# Nanobody mutations against a HEAT repeat domain-containing protein

Target, a HEAT repeat domain-containing protein from Bacillales: MALYGEEFDLIQDTLVKFSNSEDENIRGIAILCYGDLARIYGNIDKNLVLPIVSKGLKDKSSFVKGHSNSALDDIKFFVK

Starting nanobody, numbered sequentially: QVQLVESGGGLVQAGGSLRLSCAASGLDFDFFNIGWFRQAPGKEREFVAAILVVDPTEYADSVKGRFTISRDNSKNTQYLQMNSLKPEDTAVYYCAAAELSADFTEEEIDYWGQGTQVTVSS

Backbone model:
């Protein structure tokens, strides 16, 4: 049984809720965490995550846009 | 060194079909919004169809129900199936790619193909 796979999926799913927060700080940090996951695991669920990052890249908050760009860079670099 | 290369254009009778291809090199389709614009003689370039990361498929009203966009990520190629062609569809068709941070509008396209001519005769 791949227990670490379940935790990885759970973390990604949990971050979806935070990425939709009305608080720009919570939203931005949640998106940045997807970059951290890509760095740590060398993988991400692109179908789940890339739409979230793409929306963050167009966010009205410069904080969220900056973190979305960082997350995208990490995903591009670490996910094969 | 991004290249978008269109193919599949040509001359077809009204009511016929064509399938356009856009082969990409130097970019990964997962990280771009990719689609098609067209420009008829004497007219401005207009949106036709796109596969977007957020909203996977959009079509201009004038082509809905007749055109189908699809992609094969293993070949880094996007296709535009054009059915029930009309003389009004005559144009140069351009493959276009925009980074995810951009809107999919003519002004914000990052990469354009060279275009392929589609001519629909009566």
């Amino acid at each position: 049984m791949a227990l670490y796979g379940e935790e990885f999926d759970l973390i990604q799913d949990t971050l979806v809720k935070f990425s939709n927060s009305e608080d720009e700080n919570i939203r931005g940090i949640a998106i940045l965490c997807y970059g951290d996951l890509a760095r740590i695991y060398g993988n991400i669920d692109k179908n789940l995550v890339l739409p979230i990052v793409s929306k963050g890249l167009k966010d009205k908050s410069s904080f969220v846009k900056g973190h979305s760009n960082s997350a995208l860079d990490d995903i591009k670099f670490f996910v094969k | 060194q991004v290249q978008l290369v269109e193919s599949g254009g040509g001359l077809v009778q009204a009511g016929g079909s064509l399938r356009l291809s856009c082969a990409a090199s130097g970019l990964d389709f997962d990280f771009f919004n990719i689609g098609w614009f067209r420009q008829a003689p004497g007219k401005e370039r207009e949106f036709v169809a796109a596969i977007l990361v957020v909203d996977p498929t959009e079509y201009a009203d004038s082509v809905k129900g007749r055109f189908t966009i699809s992609r094969d990520n293993s070949k880094n190629t996007q296709y535009l199936q054009m059915n029930s062609l009309k003389p009004e569809d005559t144009a140069v068709y351009y493959c276009a790619a925009a980074e995810l941070s951009a809107d999919f509008t003519e002004e914000e396209i990052d990469y354009w193909g060279q275009g392929t001519q589609v001519t629909v005769s009566s």

The structures here are computed rather than measured, so every effect on binding is a prediction.

## V54I, L100V, S101N

This candidate ranks far worse than the starting design, our initial template. In that template, binder Val54 (CDR2) grazes target Pro51 and Ser54. In CDR3, Leu100 rests against target Ser54 and makes a backbone hydrogen bond to it, while Ser101 meets target Leu57. The mutant has no reliable placement, so its contacts cannot explain the drop.

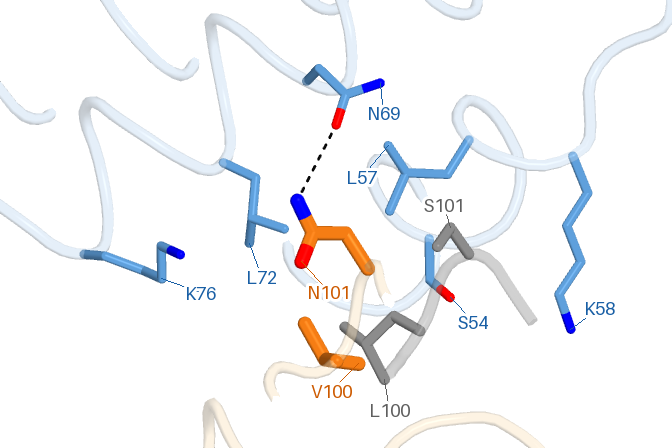
S101N and L100V near target Ser54, Leu57 and Leu72, with old side chains gray, new ones orange and target residues blue. Here and below, any dashes link polar atoms that lie close in one sampled model; a bond that most other predictions lack is treated as absent in the text.

## F31I, L100G, S101P

The predicted effect is strongly negative. The template's Phe31, in CDR1, lies against target Leu50, Leu72, Ile75 and Lys76, a largely nonpolar patch. Isoleucine may cover it less well, while glycine and proline could reshape CDR3. Without a dependable pose, these remain guesses.

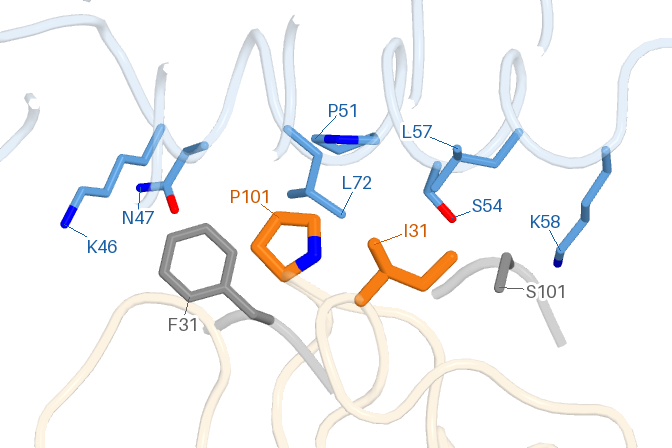
F31I and S101P, with target residues including Lys46, Leu57 and Leu72.

## D30I, F31V, D103Y

By the model, this candidate is less likely to bind. Binder Asp30 and Asp103 form salt bridges with target Lys46 and Lys58, respectively. The mutations remove both charges and shrink Phe31, and the resulting complex is too uncertain to apportion blame.

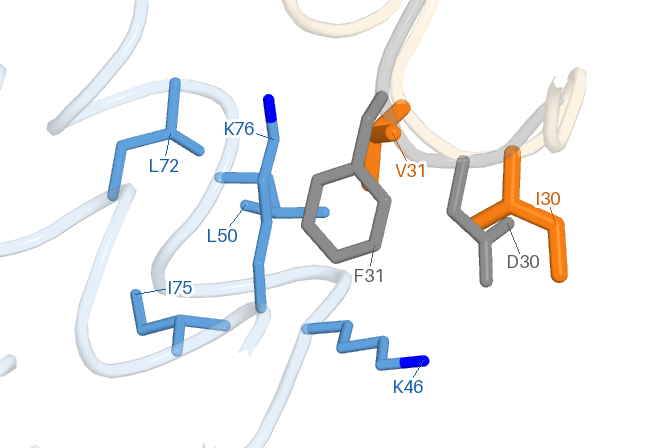
F31V and D30I laid onto the template's pose, near target Lys46, Leu50, Leu72, Ile75 and Lys76.

## D30E, F31W, S101I

The candidate ranks much worse. Glutamate keeps the charge that pairs with target Lys46, but tryptophan enlarges the ring at binder position 31 and isoleucine adds bulk beside target Leu57. Crowding is plausible, though no trustworthy pose confirms it.

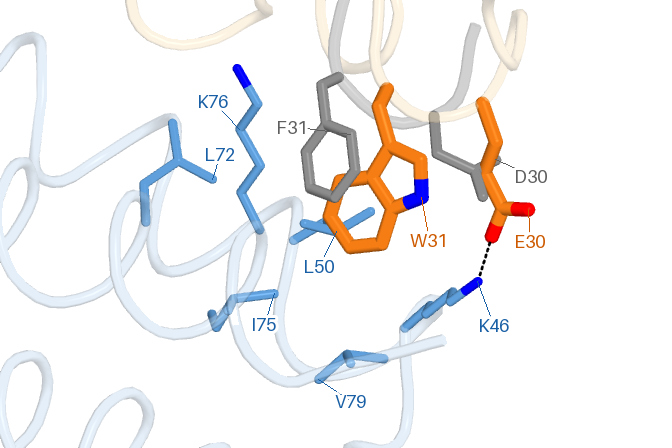
F31W and D30E near target Lys46, Leu50, Leu72 and Ile75.

## F31W, S101K, A102V

This combination is predicted to bind worse, and its placement is unresolved. The template's Ala102 hydrogen-bonds to target Lys58 through the backbone, which valine could do too. Lys101 brings positive charge toward a lysine-rich surface, so the recurring tryptophan is not the only suspect.

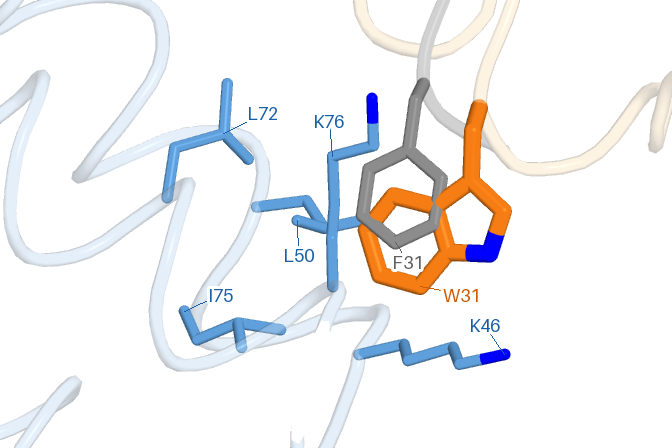
F31W beside target Lys46, Leu50, Leu72, Ile75 and Lys76.

## D30L, A102R, D103E

The modelled interface improves, making this the new template. Binder Leu30 replaces the salt bridge to target Lys46 with packing, presumably along the lysine's hydrocarbon stem. Arg102 retains the backbone hydrogen bond to target Lys58, and Glu103 retains the salt bridge. Binder Phe31 loses its contact with target Leu72, so the contacts offer no obvious reason for the gain.

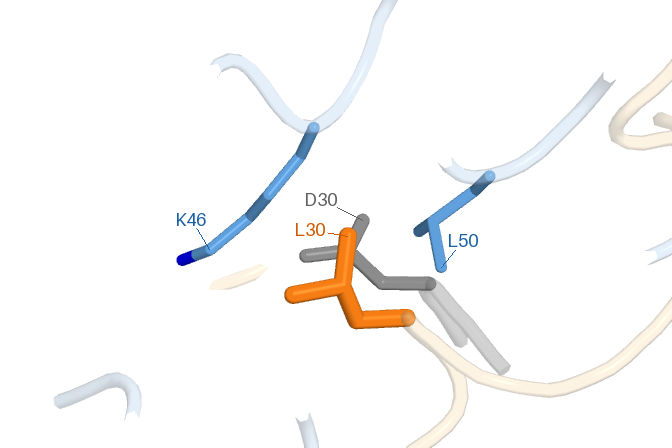
D30L beside target Lys46 and Leu50.

## V53L, V54Y, S101W, R102Y

These mutations rank far worse. The template's Val53, in CDR2, nestles against target Leu50 and Pro51. Enlarging it while adding aromatic rings in both CDR2 and CDR3 may obstruct the approach, but the model finds no convincing arrangement.

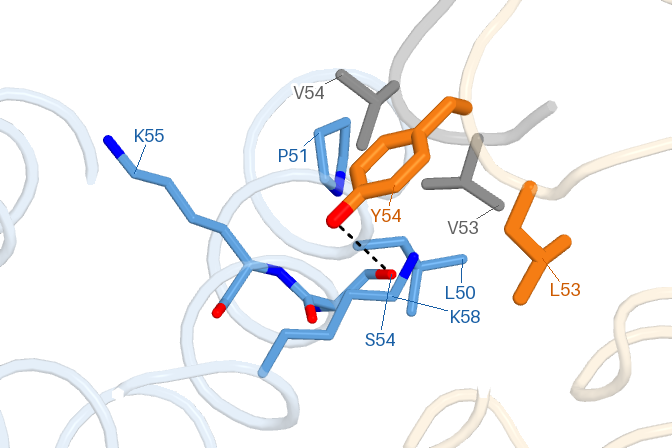
V54Y and V53L near target Leu50, Pro51, Ser54, Lys55 and Lys58.

## F29Y, E58D, L100I

The predicted effect is negative. Binder positions 29 and 58 make no lasting target contact before or after. Ile100 keeps Leu100's packing against target Ser54 and reaches Leu72, but lacks the backbone hydrogen bond.

Binder Asp28 gains a salt bridge to target Lys46, which Phe31 now touches too. However, Arg102 and Glu103 both let go of target Lys58, and that loss may outweigh the gains.

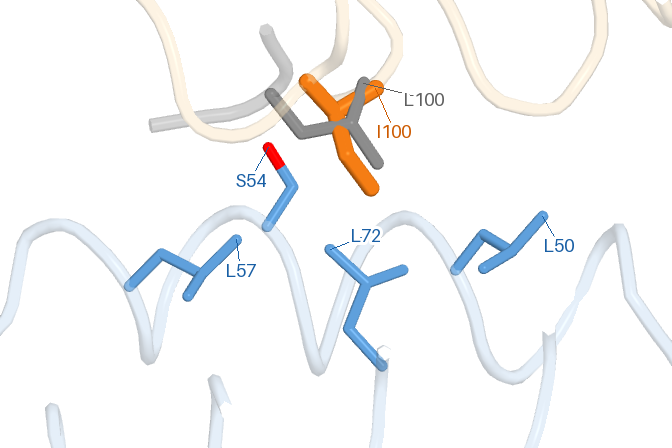
L100I among target Leu50, Ser54, Leu57 and Leu72.

## V54D, E58D, E99D

This candidate ranks far better and becomes the template. Where valine only brushed the surface, binder Asp54 sits against target Pro51, Ser54 and Lys55 and forms a salt bridge with Lys58. In CDR3, Asp99 turns glutamate's glancing contact with target Lys76 into a salt bridge. Binder Asp58 still has no steady partner.

Elsewhere in the binder, Asp28 pairs with target Lys46, Phe31 also touches that lysine, and Val53 reaches target Ser54. The backbone hydrogen bonds from Leu100 and Arg102 disappear, along with Ser101's packing against target Leu57. Well-placed carboxylates probably more than compensate, although no mutation is tested alone.

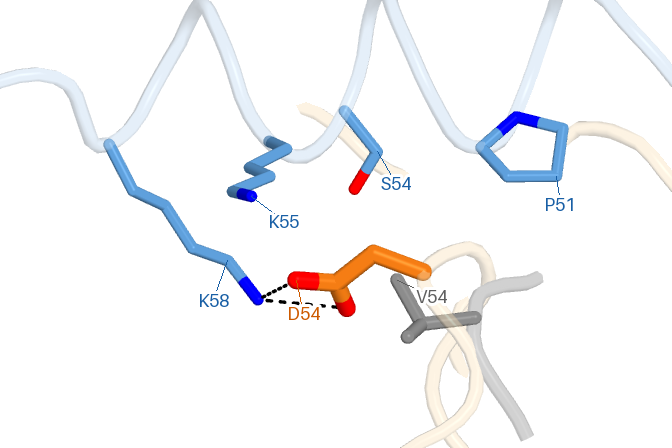
V54D beside target Pro51, Ser54, Lys55 and Lys58.

## F31H, V53T, D99P, S101I

Predicted binding is much worse, with no reliable pose. Histidine and threonine put polar groups where binder Phe31 and Val53 meet target Leu50. Proline removes the charge paired with target Lys76, and isoleucine enlarges a serine that only skims target Leu57 and Leu72. Any of these could contribute.

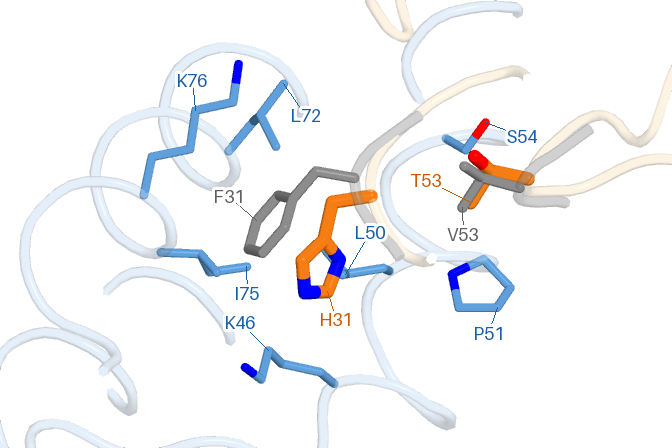
F31H and V53T laid onto the template's pose, near target Leu50, Pro51, Leu72 and Ile75.

## L52D, P56D, R102K

The modelled interface deteriorates. In CDR2, Asp52 forms a salt bridge with target Lys58, which leucine only grazed, and Asp56 makes a faint new contact with it. Binder position 102 stays unengaged. Meanwhile, binder Val53 loses target Ser54 and binder Asp54 loses target Lys55. Clustering acids around one lysine may disturb the loop more than the extra bridge helps.

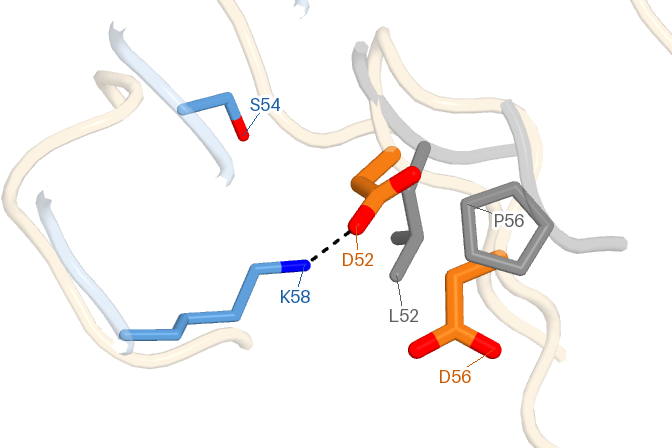
L52D and P56D near target Ser54 and Lys58.

## L30I, L52S, D54E, L100F

The model rates this candidate far less likely to bind and cannot place it reliably. Binder Leu30 and Leu52 touch the target only lightly, whereas Asp54 fits closely and Leu100 lies against target Ser54 and Leu72. A longer acid or a bulky ring might spoil those closer fits.

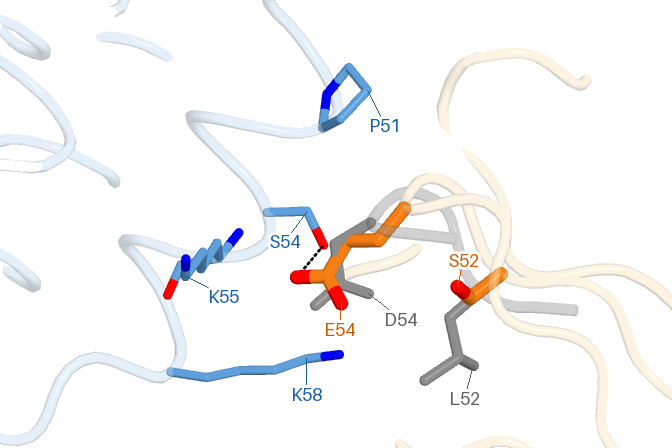
D54E and L52S near target Pro51, Ser54, Lys55 and Lys58.

## D28W, L30F, F31Y

This CDR1 combination ranks far worse. Trp28 gives up the salt bridge to target Lys46 and finds no replacement. Phe30 lies more firmly against target Lys46 and Leu50 than leucine does, but Tyr31 keeps only Leu50 and Lys76, losing Lys46, Leu72 and Ile75. Its hydroxyl may suit that nonpolar patch poorly.

Binder Asp54 gains a hydrogen bond to target Ser54 while losing Lys55, and Ser101 regains target Leu57, apparently too little to compensate.

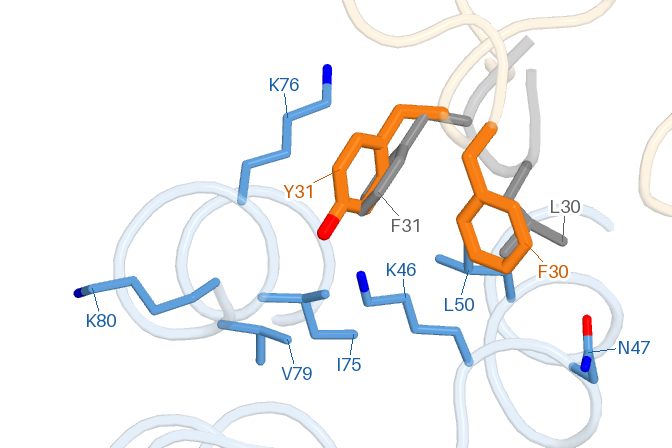
F31Y and L30F near target Lys46, Leu50, Ile75 and Lys76.

## L30Y, V53A, D99Y, L100E

The predicted effect is again strongly negative. Alanine trims the binder side chain covering target Leu50 and Ser54, Tyr99 cannot form a salt bridge with target Lys76, and Glu100 brings charge toward target Leu72. The pose is too uncertain to separate these effects from that of Tyr30.

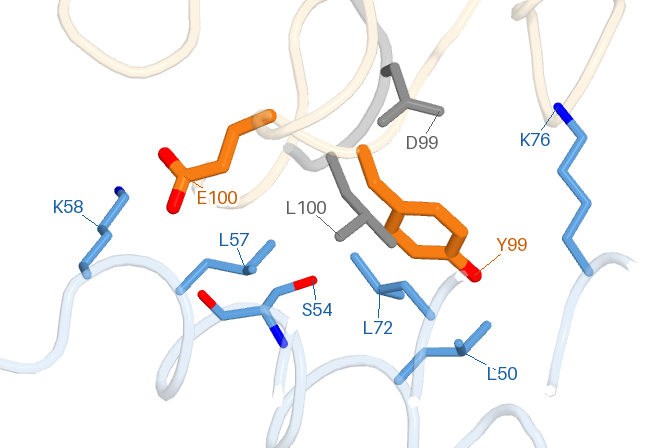
L100E and D99Y near target Ser54, Leu72 and Lys76.

## I34M, D55G, P56D, L100I

This candidate is predicted to bind better and takes over as the template. Binder Asp56 forms a salt bridge with target Lys58 that proline could not, while Ile100 preserves leucine's contacts with target Ser54 and Leu72. Binder positions 34 and 55 remain without steady contacts. Leu30 settles against target Asn47, Leu52 against target Lys58, and Asp54 adds a backbone hydrogen bond to target Ser54.

P56D and L100I each appear in an earlier candidate that ranks worse, so context seems to matter. Here Leu52 is retained, and Gly55 may ease repulsion and give CDR2 the flexibility to position Asp56.

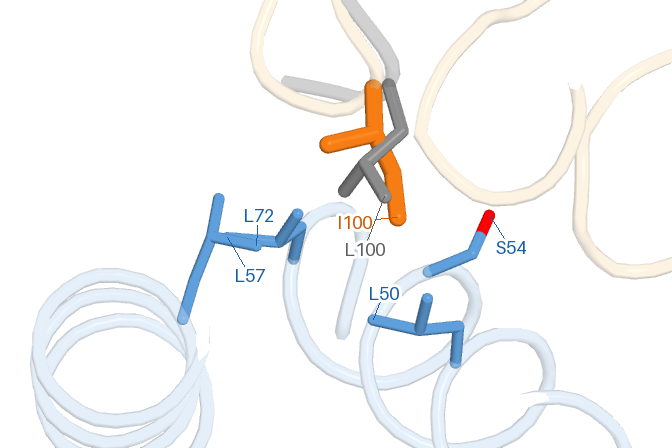
L100I beside target Leu50, Ser54, Leu57 and Leu72.

## V53Q, D56G, S101Y

The modelled interface deteriorates sharply. Binder Gln53 keeps valine's contacts with target Leu50 and Pro51 but loses Ser54, and Gly56 abandons the salt bridge to target Lys58. Tyr101 leans on target Leu72, which serine only skimmed. Binder Asp54 also loses its packing and backbone hydrogen bond with target Ser54, and Leu30 leaves target Asn47. A loosened CDR2 is a plausible cause.

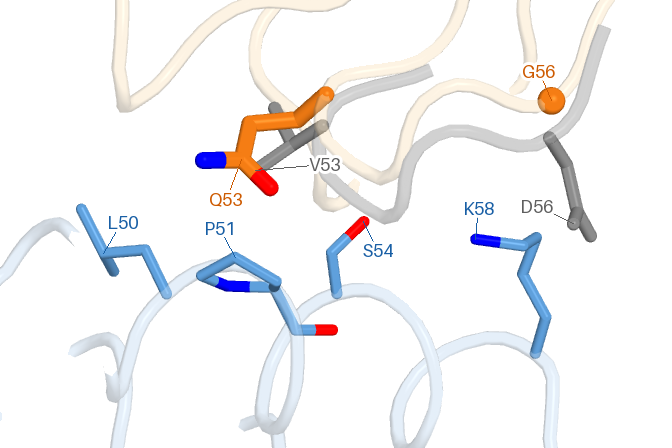
V53Q and D56G near target Leu50, Pro51, Ser54 and Lys58.

## What the predictions favor

The best design ranks far better than the start and has a confidently modelled interface. It carries D30L, I34M, V54D, D55G, P56D, E58D, E99D, L100I, A102R and D103E.

Final sequence: QVQLVESGGGLVQAGGSLRLSCAASGLDFLFFNMGWFRQAPGKEREFVAAILVDGDTDYADSVKGRFTISRDNSKNTQYLQMNSLKPEDTAVYYCAAADISREFTEEEIDYWGQGTQVTVSS

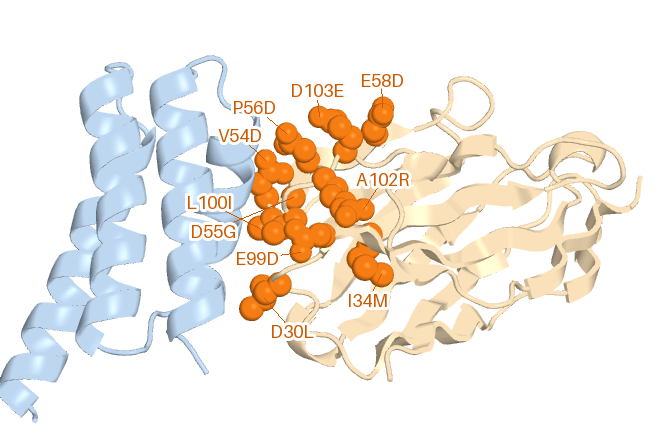
The whole final complex, with the target pale blue, the binder pale orange and side chains that differ from the start as orange spheres.

On this helical site, the predictions favor a nonpolar core bordered by short acids. Binder Phe31 covers target Leu50, Leu72 and Ile75 along with Lys46 and Lys76. Val53 and Ile100 supply compact aliphatic contacts around target Ser54, while Leu30 and Leu52 rest against target Lys46 and Lys58. Aspartates provide the salt bridges: binder 28 to target Lys46, binder 54 and 56 to Lys58, and binder 99 to Lys76.

The predictions argue against removing those acids, adding another at binder position 52, or loading the loops with large aromatics. Every candidate that replaces Phe31, Val53 or Ser101 ranks worse, though always with other mutations present, so keeping them is a cautious choice rather than a proven requirement.